Student: The target is a polymerase beta nucleotidyltransferase domain-containing protein from Candidatus Taylorbacteria.

Target sequence: MEIEEVKKEVVKILKDELPRGYAAFFFGSRVTGTASERADLDVGIEQDNGKVIPFEIMSKIKGGIESLPTLFTIDVVDFSTLSDDFKKVAKQTIETIICV

Starting antibody Fv: VH: DVQLQESGPSLVKPSQTLSLTCSVTGDSVTSRGWSWIRKFPGNRLEYMGYVYYGDKTRYNPSLKSRISITRDTSKNQYYLDLNSVTTEDTATYYCANSPLDYWGQGTLVTVSA VL: DIVLTQSPATLSVTPGNSVSLSCRASQSVGSNLHWYQQKSHESPRLLIKAISTRMSGIPSRFSGSGSGTDFTLSINSVETEDFGMYFCQQMKNHLITFGGGTKLEIK

A model of the two together, with the target as the first chain:
């Protein structure tokens, strides 16, 4: 499964599992155009209330992503757990999946 | 560590259904995707298909509608059913996770009258 | 379907010498090219993912290279434990295919 098909499957999983009030996006080097062929696929998720994402939701999303037939590394990041400085840099260039 | 072990018949008659079980230990059968692969006499490997998120499946088109891959969370197992077998289905069958970085030991299945 | 052609089919080598195994794809597979080792009476083992990334526990004498349609697995200073079958494998799209294999044997 090449990266664009992986991204499509990740989008489907996120849309199936995330309730209202969540945003999701791709970020990192694959969005900024600096990615190597080996680069991770970085997925950011956040609630509009800023709270930590419930473990049950994150677990279902990570399990769905782990089930895909790919050897690319896919990192799923709860943005509520990140420093404000990191969030600011990461959100300069994103590919939106789900708007709040 | 995830461990996989195949089980099932070693001999199946032509026109019957080949049914194999893969027992998964070290992880839940629902937390990953799972594959079946076979190796023919002469060392040719063929990817057969997988089951993944939401019990969705994808199959090798060469197997058409003969193949079914299912799973049972209560037993922590997943299954291969291959219908209407012929002698050309004689192979060593492997279970593996969907990215193919964990493999079972393989089980030889002979299709013979 | 993406056909992977491996050459040579058999490669005889004296331990201590270095070898290169070839895999050619019928169309570009990007970085979705992976290498497996299968020793006698064992299951396949993933050696290298995404052209050149060694899996944990794989000795540094194994390396992968290539791009597009042409790929190489190199083994520097072959050891006796390295003899067996080597397969390339691609995961472009949902249809996974393997090469025909190269048998690495003692000369």
């Amino acid at each position: 499964m090449e990266i664009e098909e992986v991204k499509k499957e990740v989008v489907k999983i996120l849309k199936d599992e995330l309730p209202r009030g969540y945003a999701a996006f791709f970020f990192g080097s694959r969005v900024t155009g600096t990615a190597s062929e080996r680069a991770d696929l970085d997925v950011g998720i956040e609630q509009d209330n800023g709270k930590v994402i419930p473990f049950e939701i994150m677990s279902k999303i990570k399990g769905g992503i782990e089930s895909l037939p790919t050897l690319f590394t896919i990192d799923v990041v709860d943005f509520s757990t990140l420093s404000d400085d990191f969030k600011k840099v990461a959100k300069q260039t994103i590919e939106t999946i789900i708007c709040v | 560590d995830v461990q996989l072990q195949e089980s099932g018949p070693s001999l199946v008659k032509p026109s019957q259904t080949l049914s194999l079980t893969c027992s998964v230990t070290g992880d839940s059968v629902t937390s990953r995707g799972w594959s079946w692969i076979r190796k023919f006499p002469g060392n040719r490997l063929e990817y057969m298909g997988y089951v993944y998120y939401g019990d969705k499946t994808r199959y090798n088109p060469s197997l058409k509608s003969r193949i079914s891959i299912t799973r049972d969370t209560s037993k922590n197992q997943y299954y291969l059913d291959l219908n209407s077998v012929t002698t050309e289905d004689t192979a060593t069958y492997y279970c593996a996770n969907s990215p193919l970085d964990y493999w079972g030991q393989g089980t030889l299945v002979t299709v013979s009258a | 379907d993406i056909v992977l052609t491996q050459s040579p089919a058999t490669l005889s080598v004296t331990p201590g010498n270095s070898v290169s195994l070839s895999c050619r794809a019928s169309q570009s597979v990007g970085s979705n090219l992976h290498w497996y080792q299968q020793k006698s009476h064992e299951s396949p083992r993933l050696l290298i993912k995404a052209i050149s990334t060694r899996m944990s526990g794989i000795p540094s004498r194994f390396s992968g290279s290539g791009s597009g349609t042409d790929f190489t697995l190199s083994i520097n200073s072959v050891e006796t434990e390295d003899f067996g079958m080597y397969f390339c494998q691609q995961m472009k799209n949902h249809l996974i295919t393997f090469g025909g294999g190269t048998k690495l044997e003692i000369k």

Tutor: All structures and effects here are computed, not measured, and each outcome comes from comparing predicted interfaces.

Student: Numbering each chain sequentially, the first round combines light H34F and light T53S. What happens?

Tutor: H34 rests against target L71, while T53 grazes target R38. Predicted binding is sharply reduced, and the complex cannot be placed reliably. Phenylalanine may fit poorly beside L71, but the two mutations cannot be separated.

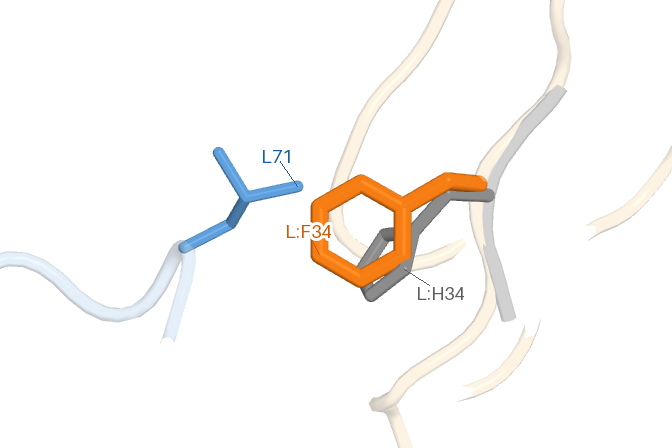
Light H34F near target L71, overlaid on the starting pose, with the old side chain gray, the new one orange and target residues blue. Only one of the repeated predictions is pictured each time, with dashes for its possible hydrogen bonds; the description keeps to bonds found in a majority of the models.

Student: What about heavy P99A?

Tutor: This CDR-H3 proline also contacts target L71. The mutation is computed to be strongly favorable, and the variant becomes the parent sequence. Alanine keeps the L71 contact. Removing the proline ring may let the loop settle better while keeping a small nonpolar side chain there.

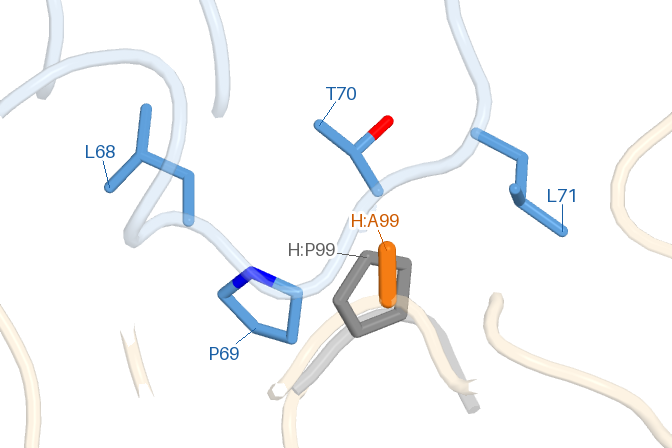
Heavy P99A beside target L68, P69, T70 and L71.

Student: And light M91Q?

Tutor: M91, in CDR-L3, lies against target T70 and L71 and forms a backbone hydrogen bond with target M1. The mutation is expected to reduce affinity. Glutamine keeps that bond and adds one to the backbone of target P69, but loses the packing. A polar amide seems a poor substitute for methionine beside a leucine.

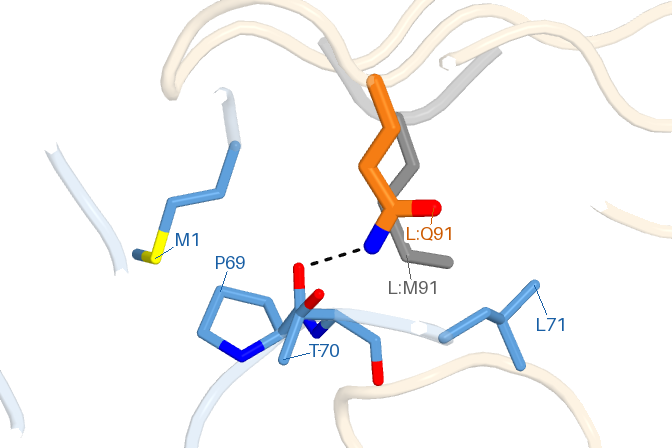
Light M91Q with target M1, P69, T70 and L71.

Student: How does light H94F fare?

Tutor: H94 only brushes target M1. The calculation disfavors the change. Phenylalanine makes no consistent contact with the target, and losing so faint a touch does little to explain the result.

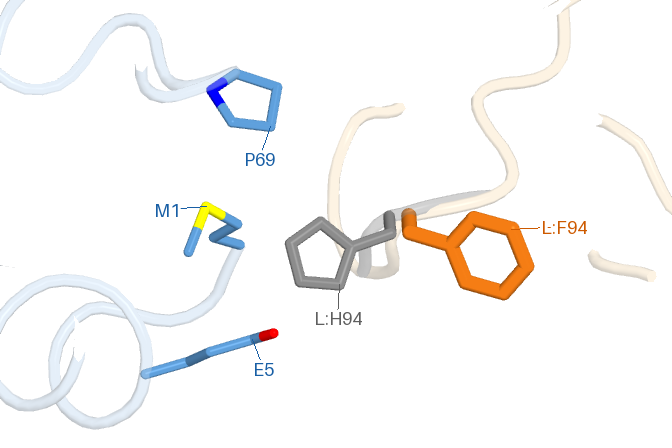
Light H94F near target M1, E5 and P69.

Student: Suppose light M91Q and H94F come together?

Tutor: That replaces both the methionine against target T70 and L71 and the histidine near target M1. Predicted binding is greatly reduced, more than with either alone. The new residues behave as they do singly, and light K49 also loses a hydrogen bond to target T73. The costs appear to accumulate, so the parent sequence still carries only heavy P99A.

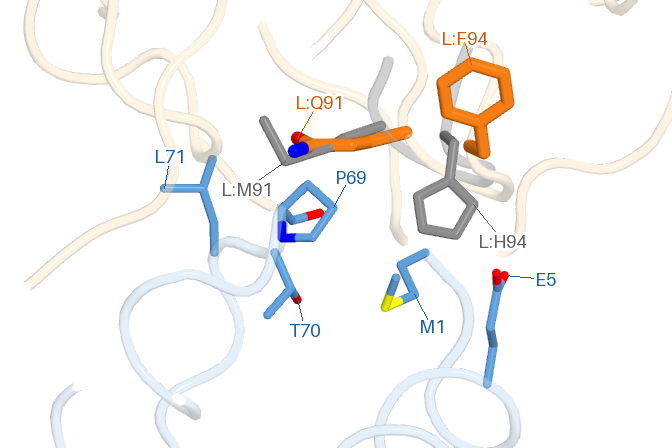
Light M91Q and H94F with target M1, P69, T70 and L71.

Student: What do heavy Y50Q and S98Y do?

Tutor: Both original residues touch target P69, and S98 also hydrogen-bonds to the backbone of target S67. The pair is computed to be highly unfavorable, with no dependable binding pose. Losing an aromatic ring against the proline could be responsible, as could forcing one into serine's small space.

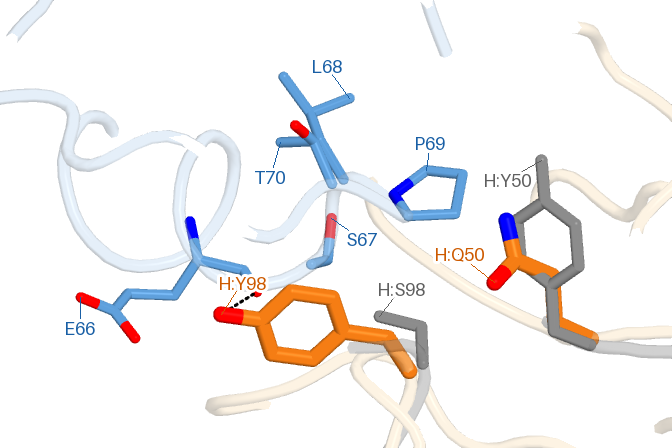
Heavy Y50Q and S98Y around target S67, L68 and P69.

Student: And heavy Y52H?

Tutor: Y52, in CDR-H2, sits against target S67 and L68. The substitution is expected to reduce affinity considerably. Histidine retains only the S67 contact, and neighboring heavy Y53 loses its packing with target E17. Tyrosine's larger ring may help position this whole loop.

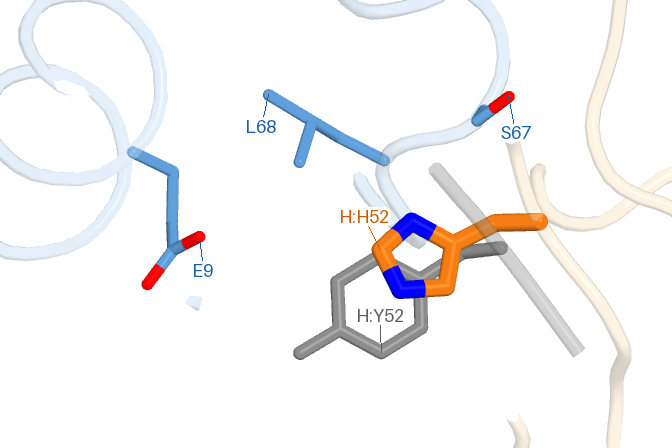
Heavy Y52H near target E9, S67 and L68.

Student: What if heavy Y52L comes with heavy A99L?

Tutor: Y52 covers target S67 and L68, and A99 meets target L71. The calculation strongly disfavors the combination and finds no convincing arrangement of the complex. Leucine may not replace the flat ring at 52, or may be too bulky at 99. Neither effect is isolated.

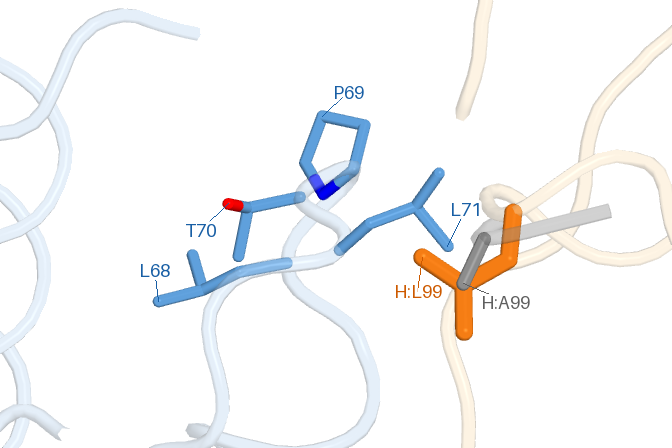
Heavy A99L beside target L68, P69, T70 and L71.

Student: How about light K92N and N93R?

Tutor: K92 leans on target E2 and makes backbone hydrogen bonds with target M1 and E2. N93 just skims target M1 and E5. Predicted binding is reduced. R93 gains packing and a salt bridge with E2, but N92 keeps only the bond to M1. The new charge pair apparently does not repay the lost hold at 92, though either mutation could contribute.

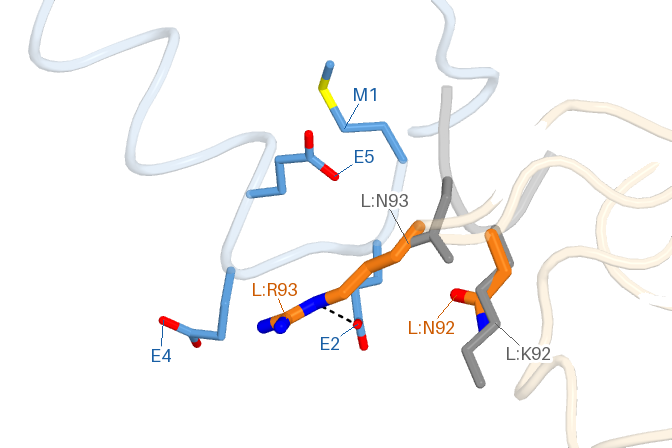
Light K92N and N93R with target M1, E2, E4 and E5.

Student: What comes of heavy G33E with light I96F?

Tutor: G33 makes glancing contact with target E66 and S67, as I96 does with target P69. Together the mutations are computed to be very unfavorable, and the pose becomes uncertain. Both add bulk, and the glutamate would put a negative charge near E66, so crowding or repulsion is plausible.

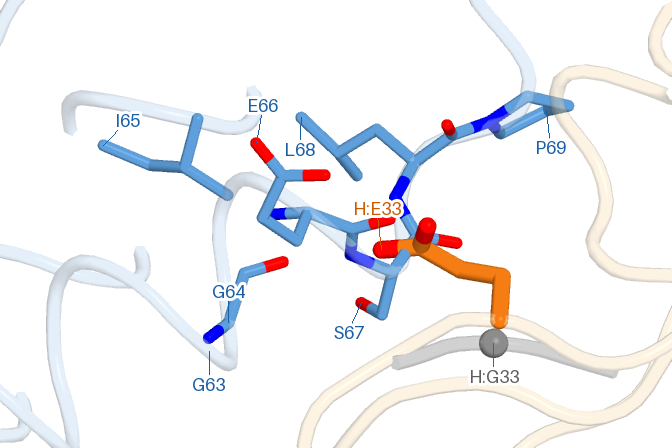
Heavy G33E overlaid on the parent pose, near target E66, S67 and L68.

Student: And light K92H?

Tutor: This again replaces the lysine that holds target M1 and E2. Predicted binding is essentially unchanged, and the parent sequence stays. Histidine preserves both backbone bonds and the packing with E2, suggesting that these matter more than lysine's charge.

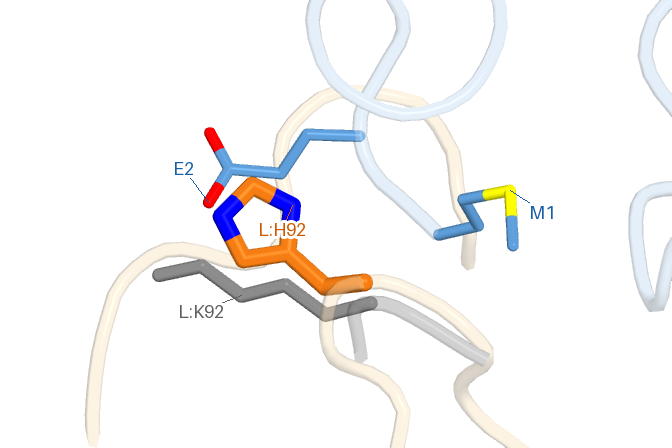
Light K92H beside target M1 and E2.

Student: What happens with heavy R58Y and A99P?

Tutor: R58 forms salt bridges with target E5 and E9 in the starting design, but has no stable contact in the parent sequence. A99 touches target L71. A large reduction in affinity is expected. Y58 finds no lasting partner, the restored proline contacts target T70 and L71, and heavy Y53 loses its packing with target D16 and E17. This fits the earlier preference for alanine, although Y58 may share the blame.

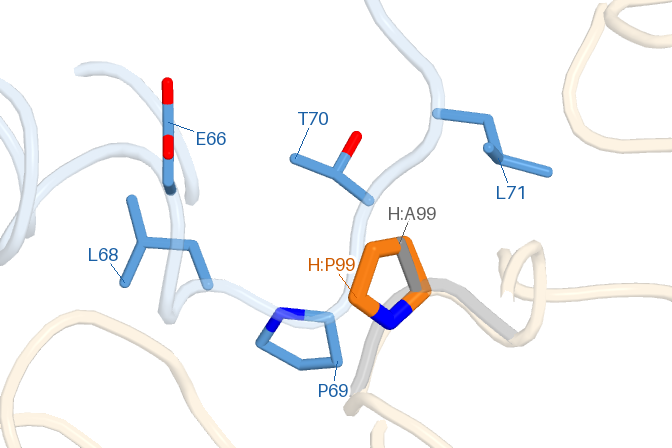
Heavy A99P with target P69, T70 and L71.

Student: And heavy Y50L with light M91N?

Tutor: Y50 rests on target P69, while M91 meets target T70 and L71 and bonds to the M1 backbone. The pair is heavily disfavored by the calculation. L50 still reaches P69, but N91 keeps only the backbone bond. Heavy D101 also loses contact with L71, while light K92 gains a salt bridge to target E2. As with glutamine at 91, poorer coverage of L71 is a likely cost, though Y50L may add to it.

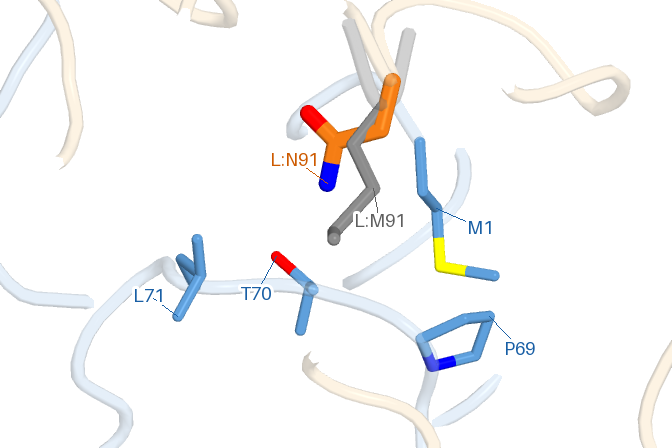
Light M91N near target M1, P69, T70 and L71.

Student: What does heavy S98G do?

Tutor: S98 hydrogen-bonds to the backbone of target S67 and nestles against target P69. Predicted binding is much reduced. Glycine loses the bond and scarcely reaches P69. Light K49 also loses its bond to target T73, and light M91 its contact with target T70. The small hydroxyl side chain probably helps seat this target loop across both antibody chains.

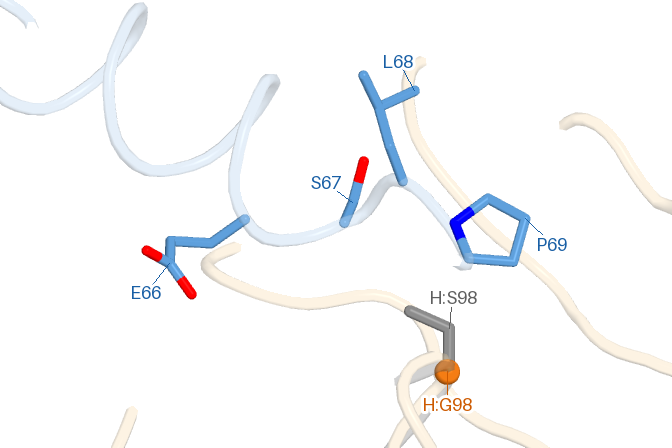
Heavy S98G with target E66, S67, L68 and P69.

Student: How do heavy Y52N and light H94T fare?

Tutor: Y52 contacts target S67 and L68, and H94 is at the fringe of target M1. The combination is computed to be unfavorable. N52 hardly reaches S67, and T94 has no regular contact. Heavy R32, G33 and Y53 gain contacts with target E66, S67 and G63, respectively, but Y53 loses its hold on target I13 and D16. That again suggests Y52 positions its neighbor, although this round does not isolate it.

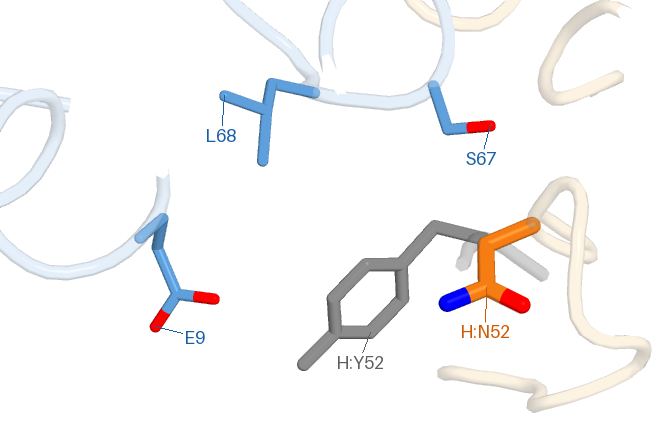
Heavy Y52N near target E9, S67 and L68.

Student: And light S31K with light H94W?

Tutor: S31 lies against target E37, and H94 lightly touches target M1. The pair is expected to enhance affinity and becomes the new parent sequence. Yet K31 has no persistent contact, and W94 only grazes target P69. Heavy Y52 even loses its packing with target L68, and light A50 with target R38. The contacts do not explain the gain, and neither mutation can be credited alone.

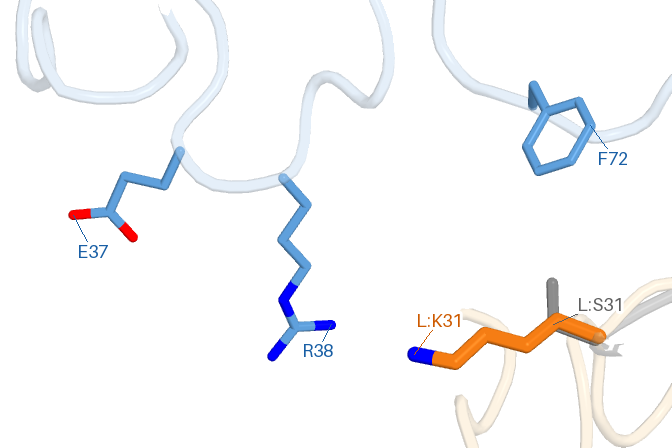
Light S31K near target E37, R38 and F72.

Student: Which design comes out best overall?

Tutor: The one carrying heavy P99A, light S31K and light H94W. Its predicted binding is greatly improved over the start, and its interface is modelled with confidence.

Final sequence: VH: DVQLQESGPSLVKPSQTLSLTCSVTGDSVTSRGWSWIRKFPGNRLEYMGYVYYGDKTRYNPSLKSRISITRDTSKNQYYLDLNSVTTEDTATYYCANSALDYWGQGTLVTVSA VL: DIVLTQSPATLSVTPGNSVSLSCRASQSVGKNLHWYQQKSHESPRLLIKAISTRMSGIPSRFSGSGSGTDFTLSINSVETEDFGMYFCQQMKNWLITFGGGTKLEIK

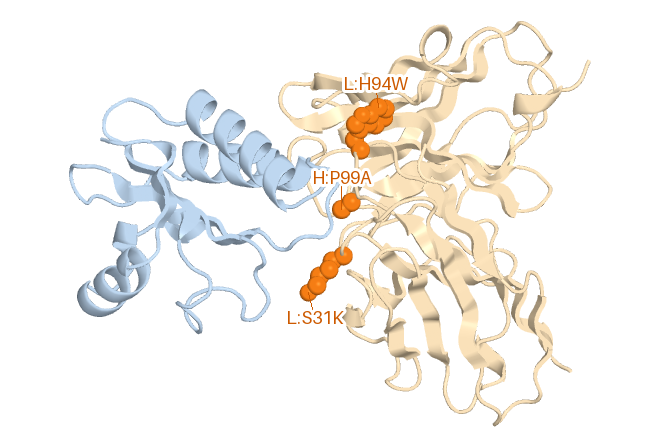
The final complex, with the target pale blue, the antibody pale orange and the changed side chains as orange spheres.

Student: So what does this target want from a binder?

Tutor: The predictions favor a close fit around target S67 through T73. Target L71 is surrounded by heavy A99 and D101 and light H34, L46, K49 and M91. Here they favor alanine over proline at heavy 99, a small hydrogen-bonding serine at heavy 98 and a nonpolar methionine at light 91.

Tyrosines line the adjoining surface: heavy Y50 on target P69, Y52 on S67, and Y53 on I13, D16, E17 and G64. Heavy R32 pairs with target E66, though neither R32 nor Y53 is itself varied. Light 91 and 92 hold the target's N-terminus through backbone bonds, with lysine or histidine acceptable at 92. Light K31 and W94 are favored as a pair, for unclear reasons.

The calculations argue against an amide at light 91, a smaller residue at heavy 52 and glycine at heavy 98. Added bulk at heavy 33, 98 or 99 also looks risky, though that evidence comes only from paired mutations. A new salt bridge or hydrogen bond is no assurance of better predicted binding when existing packing is lost.